Scientist: The target is a nucleotidyltransferase domain-containing protein from Micrococcaceae.

Target sequence: MGSPKWREQPIQVTLFGSAARREMRHDSDIDLLFIVADGVGDQLYEAISDLAIDAYRLTGNDVRPMVYEVAEVHPAPIFDSIGREGVHIFGDSHWLSRQLNALTTPSLMPT

Starting nanobody, numbered sequentially: QVQLVESGGGLVQPGGSLRLSCVASGFTLSDYRINWFRQAPGKEREFVAGVIAITGRPYYADSVKGRFTVSRDDAKNTVYLQMNSLKPEDTGVYYCKRWDNNYGLILWGQGTQVTVSS

In silico complex, binder last:
């Protein structure tokens, strides 16, 4: 097992917004998407909060740690934007796109 | 002054029902994902159910699917947890939780006790 705070890990972490587009200004927010399992424990949320604080100390920019549980993921313009211009940070870099495809495309696979 | 306040807990026999309320003050509840957690003595808090922001679609832990129902009343700024077919294993303090994406902050309620015992 890893560190107690990261016993549960995000499924996917992706940078988006102006930082991902290389349009950062000194007062821009840093937008991070975290996809997490449904019912993930409080320690993961605390670790994400601590990471946002640490990133602020490192960069001087406010960090918005946007956490979505799997059940919340649905077709929406924000996820389309992330899919086009997001920068992969951690985990499964294709989870979001696969999930969105599964939600909008009926399964044709046998079983 | 933002807060969440749970209510509706109590003592109930196995197979019985309870309805919990989580009332939000100081913010618009529908702007946030709201989760229900529970904690039995000596155990960690465990996820029970959630309602996503805006649309209010519910989702559940496997252990409660088919027995529990989450709903949200935007006019009353309240989330409900309807608990049916209660089991002794459902005993614990029930909390609602909000996560604030803008600041990475968790808001917990104070909890309401649910006891399922014959």
């Amino acid at each position: 097992m890893g560190s107690p705070k990261w016993r549960e890990q995000p499924i996917q972490v992706t940078l988006f917004g102006s930082a991902a587009r290389r349009e950062m200004r000194h007062d821009s927010d840093i937008d991070l998407l975290f996809i997490v399992a449904d019912g993930v424990g409080d320690q993961l949320y605390e670790a994400i909060s601590d990471l946002a604080i640490d990133a602020y100390r490192l960069t001087g920019n406010d960090v918005r740690p946007m956490v979505y549980e799997v059940a919340e993921v649905h077709p929406a313009p924000i996820f389309d934007s992330i899919g086009r211009e997001g920068v992969h940070i951690f985990g499964d870099s294709h989870w979001l796109s696969r999930q969105l495809n599964a939600l909008t495309t009926p399964s044709l696979m046998p079983t | 002054q933002v807060q969440l306040v749970e209510s509706g807990g109590g003592l109930v026999q196995p197979g019985g029902s309870l309805r919990l309320s989580c009332v939000a003050s100081g913010f618009t509840l529908s702007d946030y994902r709201i989760n229900w957690f529970r904690q039995a003595p000596g155990k960690e808090r465990e996820f029970v159910a959630g309602v996503i922001a805006i649309t209010g679609r519910p989702y559940y832990a496997d252990s409660v699917k088919g027995r529990f129902t989450v709903s949200r009343d935007d006019a009353k700024n309240t989330v409900y947890l309807q608990m049916n077919s209660l089991k002794p294993e459902d005993t614990g303090v029930y909390y609602c939780k909000r996560w604030d994406n803008n600041y990475g902050l968790i808001l917990w309620g104070q909890g309401t006790q649910v006891t399922v015992s014959s």

Colleague: Every structure and binding effect here is a computed prediction, with no measurement behind it.

Scientist: The first variant changes the binder's CDR3, with Gly104 to Met and Ile106 to Leu. The glycine's backbone hydrogen-bonds to the target's Ser49, and the isoleucine rests against its Tyr45 and Glu46. What happens?

Colleague: The pair is predicted to be very harmful. No reliable binding pose emerges, so there are no new contacts to explain why. The starting design remains the current lead.

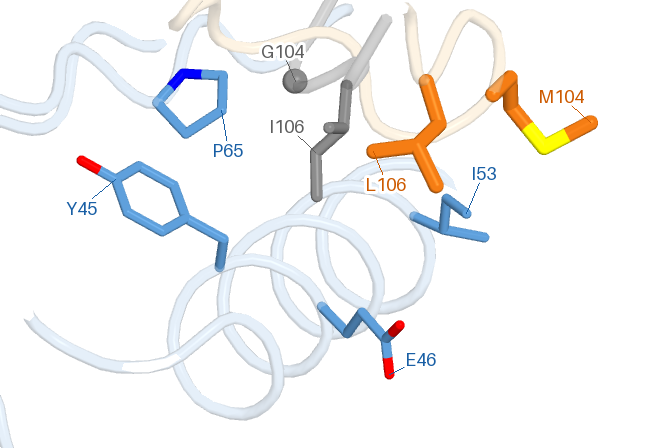
Gly104 to Met and Ile106 to Leu, overlaid on the earlier pose near target Tyr45, Glu46 and Pro65, with old side chains gray, new ones orange and target residues blue. Dashes in these pictures mark polar contacts in a single prediction; the text goes by what most predictions agree on, which may be fewer bonds.

Scientist: What about Tyr59 to Ala in CDR2 with Asn101 to Leu in CDR3? The tyrosine contacts target Asp38, Glu69 and Ala71, hydrogen-bonding to Glu69. The asparagine lies against target Met66 and hydrogen-bonds to Val67's backbone.

Colleague: That is predicted to be strongly harmful, and the placement becomes uncertain. Neither new side chain can hydrogen-bond, so either loss could matter.

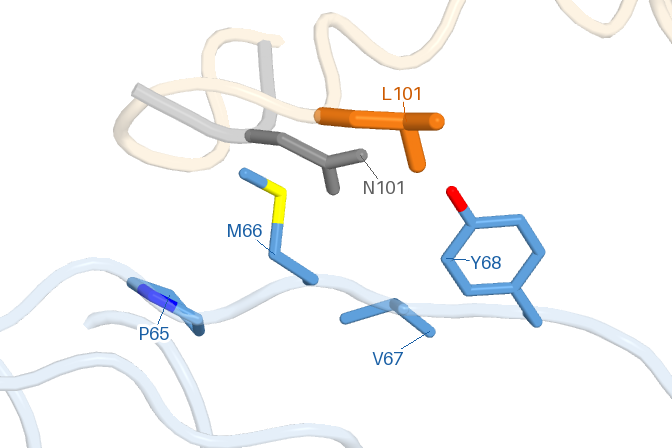
Asn101 to Leu beside target Met66 and Val67.

Scientist: Suppose Asn101 to Leu comes instead with Lys97 to Leu, at a CDR3 position that only grazes target Tyr45?

Colleague: Again the prediction is very harmful, with no dependable pose. The shared Leu101 is a suspect, since it cannot bond to the target's strand as asparagine does, but removing lysine's charge may also hurt.

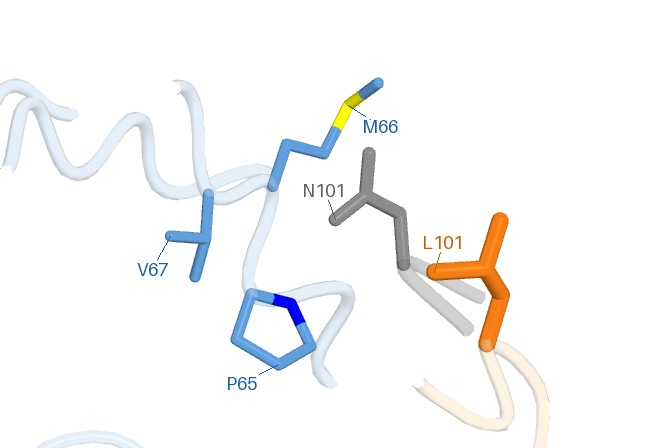
Asn101 to Leu, overlaid on the earlier pose near target Pro65, Met66 and Val67.

Scientist: And Lys97 to Leu with Arg57 to Lys? That CDR2 arginine hydrogen-bonds to the backbone of target Ala71.

Colleague: This is predicted to be harmful, though less severely. The docking is unresolved. Losing a positive charge at 97 may suit this acidic surface poorly.

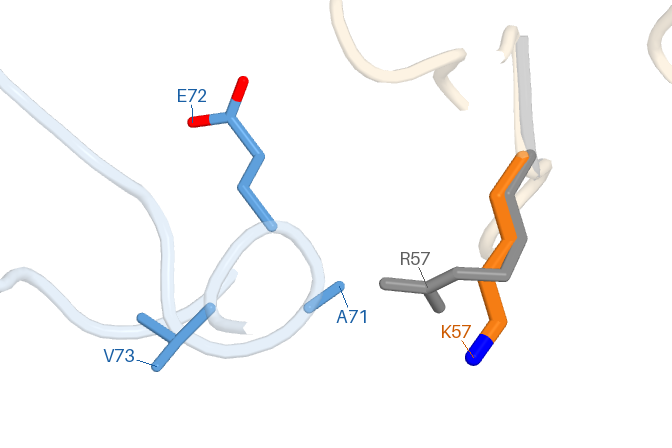
Arg57 to Lys, overlaid on the earlier pose near target Ala71, Glu72 and Val73.

Scientist: Next is Asn35 to Tyr in CDR1 with Ile52 to Lys in CDR2. The asparagine hydrogen-bonds to target Glu69, and the isoleucine leans on Glu72.

Colleague: Together they are predicted to be highly harmful, leaving no trustworthy pose. A bulky ring may not fit where asparagine meets Glu69, although the lysine could also be responsible.

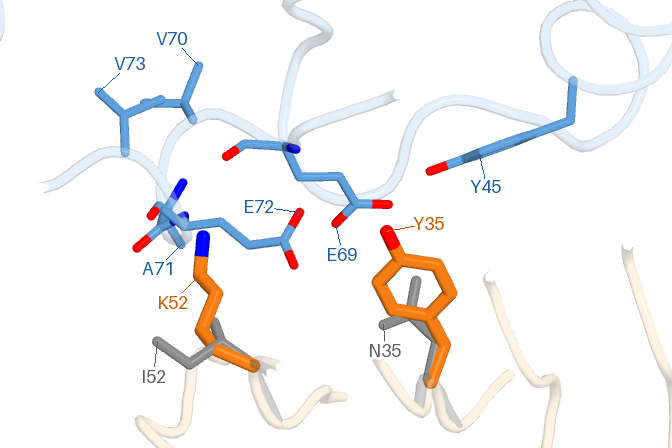
Asn35 to Tyr and Ile52 to Lys, overlaid on the earlier pose near target Glu69 and Glu72.

Scientist: How does Arg57 to Lys fare with Lys97 to Arg? The old residues still bond to target Ala71 and brush Tyr45, respectively.

Colleague: This variant is predicted to be helpful and becomes the current lead. Lys57 has no stable contact, but Arg97 now lies against Tyr45, and the binder's framework Phe37 gains contact with target Asp42. Only position 97 differs from the earlier Lys57 variant, so arginine is favored over leucine there. Its flat, charged tip probably suits a tyrosine ring with acidic neighbors.

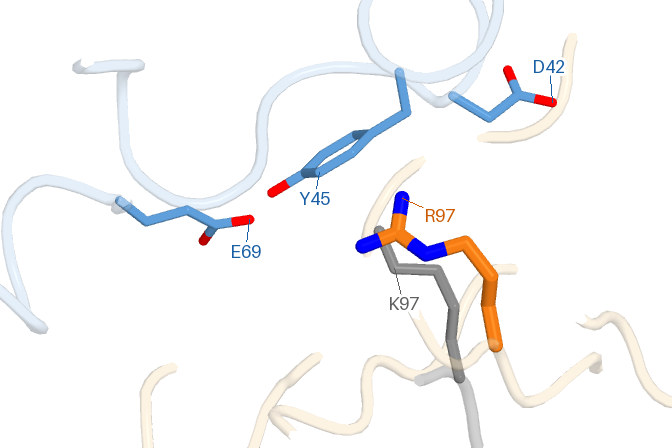
Lys97 to Arg beside target Asp42, Tyr45 and Glu69.

Scientist: On that lead, what about Thr55 to Ser with Gly104 to Met? The CDR2 threonine has no lasting contact, and the glycine has its backbone bond to target Ser49.

Colleague: The prediction is helpful, and both substitutions join the current lead. Ser55 stays off the target, while Met104 settles against target Ser49, Ala52 and Pro65. Filling that largely nonpolar patch is the likely gain, though methionine is not tested alone.

Elsewhere, binder Arg97 gains a hydrogen bond to target Val40's backbone, Phe37 shifts from target Asp42 to Gly39, and Phe47 reaches Asp38. Binder Arg45 and Arg33 lose their packing against target Asp42 and Tyr45, respectively.

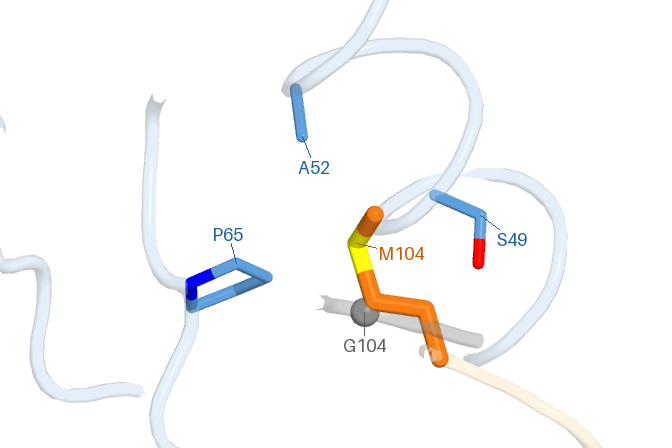
Gly104 to Met beside target Ser49, Ala52 and Pro65.

Scientist: Now take Arg97 to Tyr with Asn101 to Phe. Besides touching target Val40 and Tyr45, the arginine forms salt bridges with Asp42 and Glu69. The asparagine still meets Met66 and Val67.

Colleague: These are predicted to be severely harmful, and no convincing complex forms. Neutral rings cannot replace the salt bridges, and phenylalanine lacks asparagine's amide, so polar pairing probably matters more here than bulk.

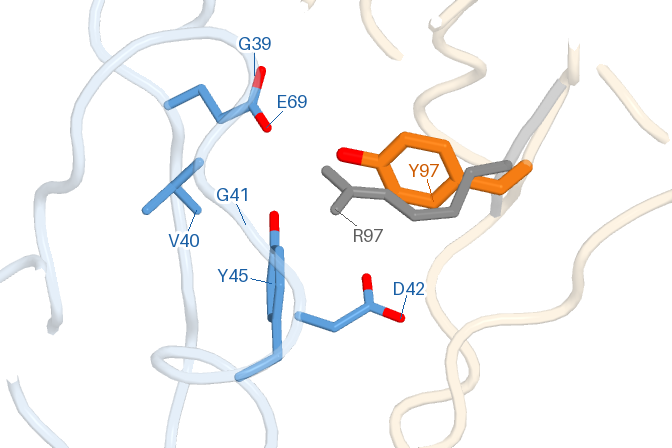
Arg97 to Tyr, overlaid on the earlier pose near target Val40, Asp42, Tyr45 and Glu69.

Scientist: What of Arg33 to Thr with Tyr59 to Lys? This CDR1 arginine hydrogen-bonds to target Tyr45 and Val67's backbone, and forms salt bridges with Glu69 and Glu72. The tyrosine covers Asp38 and Ala71 and bonds to Glu69.

Colleague: The variant is predicted to be very harmful, with an uncertain pose. Threonine is probably too short to span arginine's partners, and a new positive charge at 59 does not compensate.

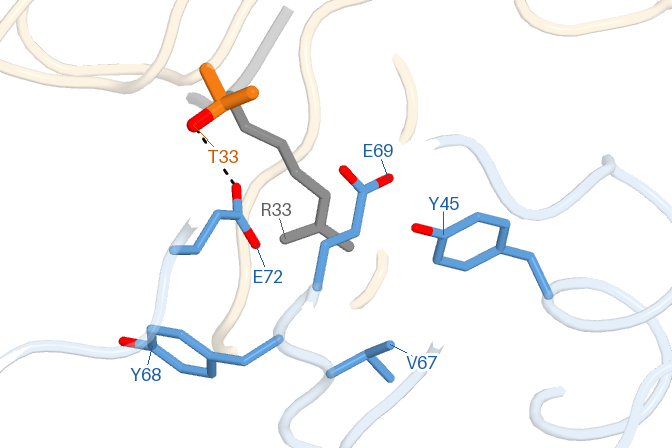
Arg33 to Thr beside target Tyr45, Val67, Glu69 and Glu72.

Scientist: Then Ile52 to Ala with Ile106 to Leu? In the current lead, binder Ile52 touches target Ala71 and Glu72, while Ile106 touches Asp42 and Tyr45.

Colleague: They are predicted to be helpful, and both carry forward. Binder Ala52 still touches Glu72, and Leu106 keeps isoleucine's partners. Binder Ala53 gains a backbone hydrogen bond to Glu72, and Lys57 gains one to Ala71's backbone. The smaller residue may let CDR2 approach more closely, though leucine could contribute.

The current lead now contains both Met104 and Leu106, the pair that fares poorly in the starting design. Their effect apparently depends on the surrounding sequence.

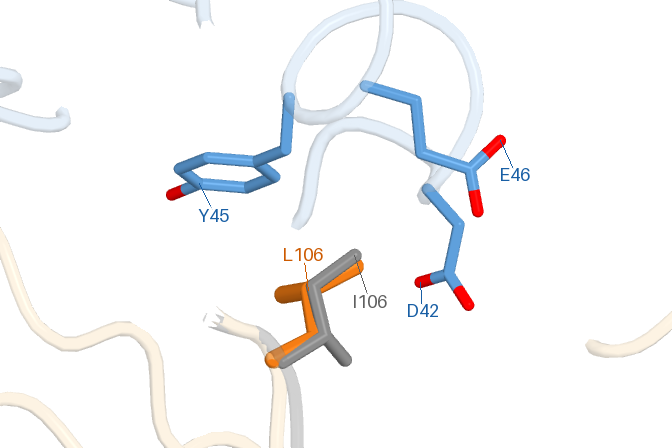
Ile106 to Leu beside target Asp42, Tyr45 and Glu46.

Scientist: Consider Tyr59 to Trp with Trp99 to Arg. The tyrosine still meets target Asp38, Glu69 and Ala71, and the CDR3 tryptophan sits against Tyr45 and Val67.

Colleague: A strongly harmful effect is predicted, without a reliable pose. Arginine puts charge on a hydrophobic patch, and tryptophan at 59 lacks the hydroxyl that suits Glu69. Either could be the cause.

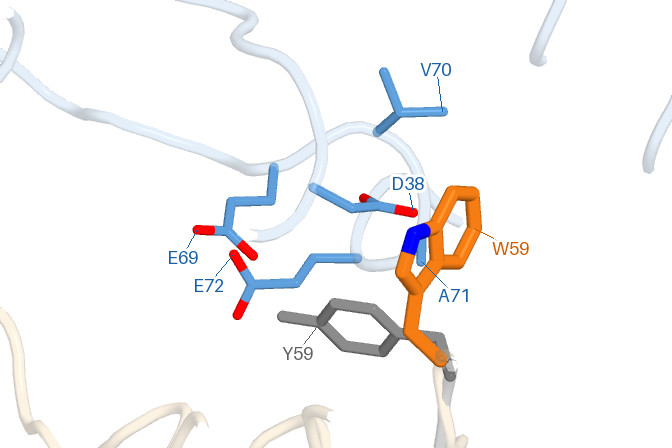
Tyr59 to Trp, overlaid on the earlier pose near target Asp38, Glu69 and Ala71.

Scientist: What if the binder takes Asn35 to Asp and Tyr59 to Asp? Both old residues hydrogen-bond to target Glu69.

Colleague: That is predicted to be very harmful, and the docking is again unclear. Two hydrogen-bond donors become negative charges facing a glutamate, so repulsion is a likely reason.

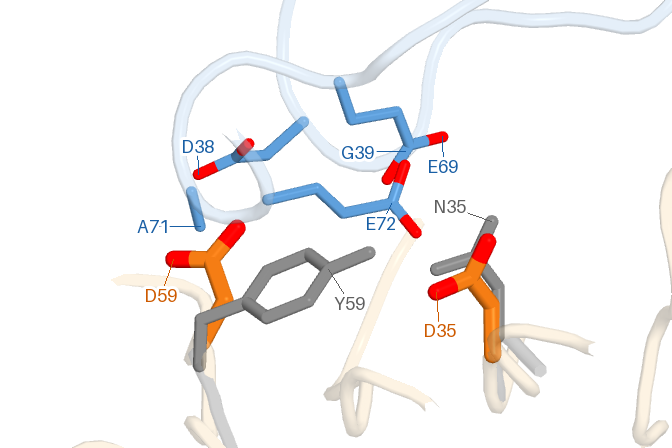
Asn35 to Asp and Tyr59 to Asp, overlaid on the earlier pose near target Asp38 and Glu69.

Scientist: And Ala52 to Val with Arg97 to Lys? The binder's alanine touches target Glu72, while the arginine engages Val40, Asp42, Tyr45 and Glu69.

Colleague: The prediction is severely harmful, with no credible placement. Lysine keeps the charge but may not bridge so many partners. Valine's part is unclear, since the larger isoleucine fits there in earlier leads.

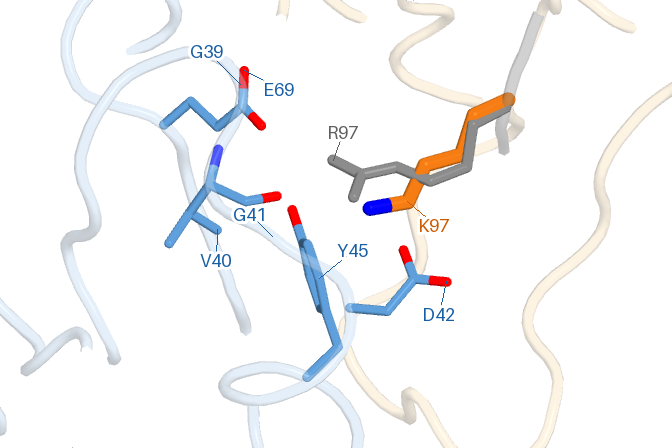
Arg97 to Lys, overlaid on the earlier pose near target Val40, Asp42, Tyr45 and Glu69.

Scientist: How about Arg33 to His with Asn101 to Ala? Both old residues bond to target Val67's backbone. The arginine also reaches Tyr45 and Glu69, with a salt bridge to Glu72, and the asparagine touches Met66.

Colleague: This pair is predicted to be highly harmful, and its pose is in doubt. Histidine is shorter and mostly neutral, and alanine's side chain cannot hydrogen-bond, so the hold on that strand may be lost.

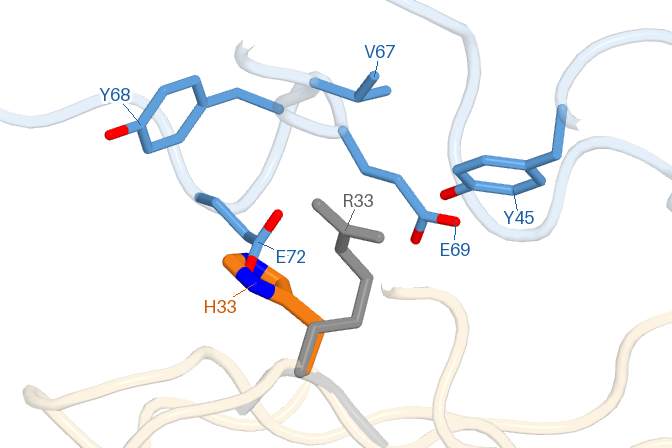
Arg33 to His, overlaid on the earlier pose near target Tyr45, Val67, Glu69 and Glu72.

Scientist: What about Arg33 to Ala with Tyr59 to Ser? The old side chains meet at target Glu69 and between them reach Asp38, Tyr45, Val67, Ala71 and Glu72.

Colleague: It is predicted to be very harmful, although a pose survives. Ala33 merely touches Glu72, and Ser59 only Asp38. Binder Ala52 gains contact with target Ala71, but binder Ala53 and Lys57 lose their hydrogen bonds and Phe47 leaves Asp38. The short side chains seem unable to sustain the polar network.

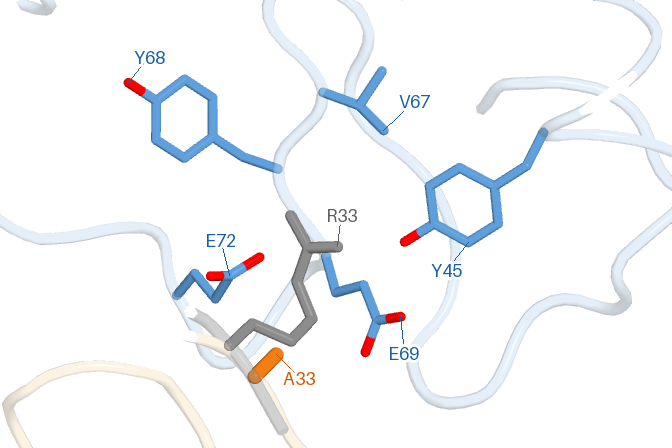
Arg33 to Ala beside target Tyr45, Val67, Glu69 and Glu72.

Scientist: Suppose binder Ala52, against target Glu72, changes along with Tyr59, against Asp38, Glu69 and Ala71. How do Ala52 to Arg and Tyr59 to Ala fare?

Colleague: They are predicted to be strongly harmful, yielding no dependable pose. Arginine could in principle pair with Glu72, but it may crowd the loop, and alanine gives up tyrosine's ring and hydroxyl.

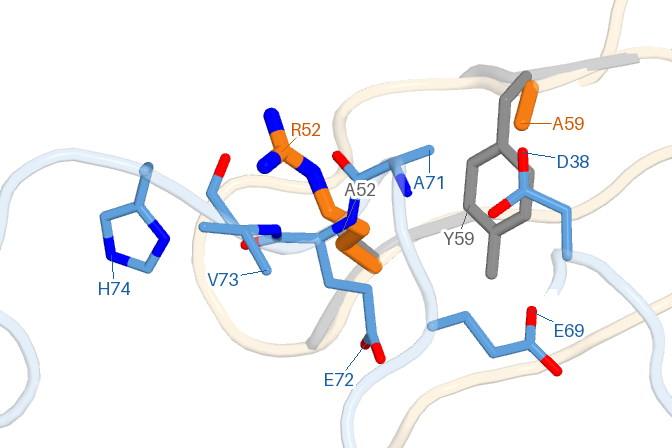
Ala52 to Arg and Tyr59 to Ala, overlaid on the earlier pose near target Asp38, Glu69, Ala71 and Glu72.

Scientist: And Arg33 to Gln with Ala53 to Met? The arginine ties together target Tyr45, Val67, Glu69 and Glu72, and this CDR2 alanine bonds to Glu72 through its backbone.

Colleague: The prediction is very harmful, with the placement unresolved. Glutamine can hydrogen-bond but cannot form a salt bridge. That fits the other replacements of Arg33, though methionine may add its own problem.

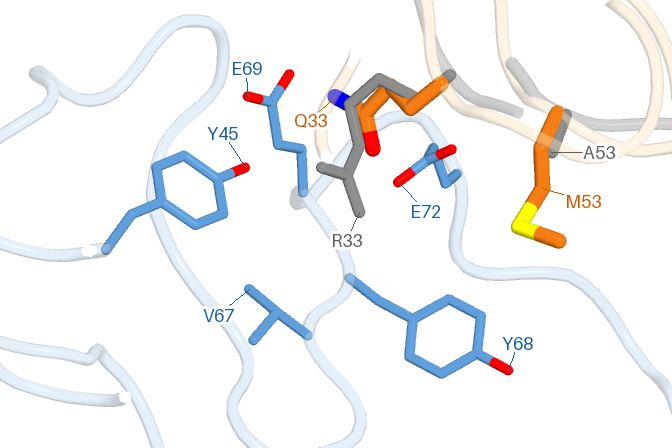
Arg33 to Gln and Ala53 to Met, overlaid on the earlier pose near target Tyr45, Val67, Glu69 and Glu72.

Scientist: What happens with Lys57 to Asn and Arg97 to Lys? The lysine bonds to target Ala71's backbone, and the arginine engages Val40, Asp42, Tyr45 and Glu69.

Colleague: This variant is predicted to be severely harmful. Asn57 has no stable contact, Lys97 keeps only the salt bridge to Asp42, and binder Ala53 loses its bond to Glu72. Charge alone seems insufficient at 97, though the shorter Asn57 may also loosen CDR2.

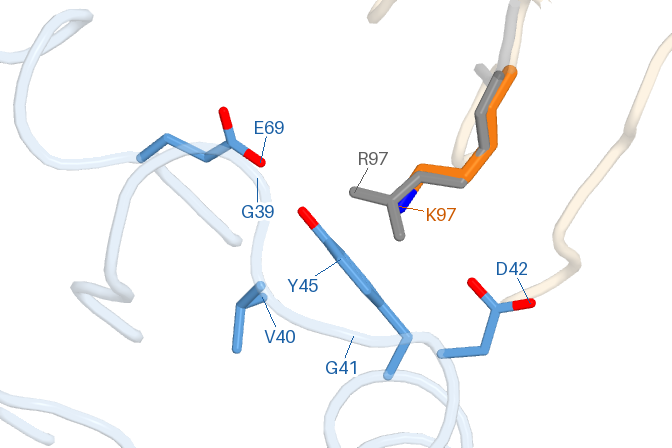
Arg97 to Lys beside target Val40, Asp42, Tyr45 and Glu69.

Scientist: Which design is best overall?

Colleague: The current lead, carrying Ile52 to Ala, Thr55 to Ser, Arg57 to Lys, Lys97 to Arg, Gly104 to Met and Ile106 to Leu. It is predicted to bind far better than the start, with a confidently modelled interface.

Its sequence is: QVQLVESGGGLVQPGGSLRLSCVASGFTLSDYRINWFRQAPGKEREFVAGVAAISGKPYYADSVKGRFTVSRDDAKNTVYLQMNSLKPEDTGVYYCRRWDNNYMLLLWGQGTQVTVSS

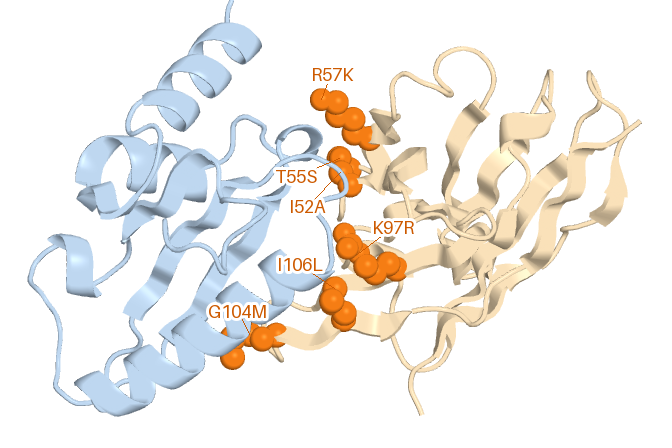
The whole final complex, with the target pale blue, the binder pale orange and side chains that differ from the start as orange spheres.

Scientist: So what does this target want from a binder?

Colleague: The predictions favor arginines at binder positions 33 and 97, reaching the target's Tyr45 and its acidic Asp42, Glu69 and Glu72. They also favor neutral hydrogen-bond donors: Asn35 and Tyr59 for target Glu69, and Asn101 for Val67's backbone.

Nonpolar side chains complete the interface, with binder Trp99 and Leu106 against target Tyr45, Met104 over target Ala52 and Pro65, and framework Phe37, Phe47 and Trp108 along the stretch from Asp38 to Asp42. In CDR2, alanines at 52 and 53 with Lys57 suit the target's Ala71 and Glu72.

The predictions argue against putting acids near Glu69, replacing either key arginine, swapping the donors for hydrophobic groups, or placing charge at 99. Since the substitutions all come in pairs, these single-position preferences remain inferences.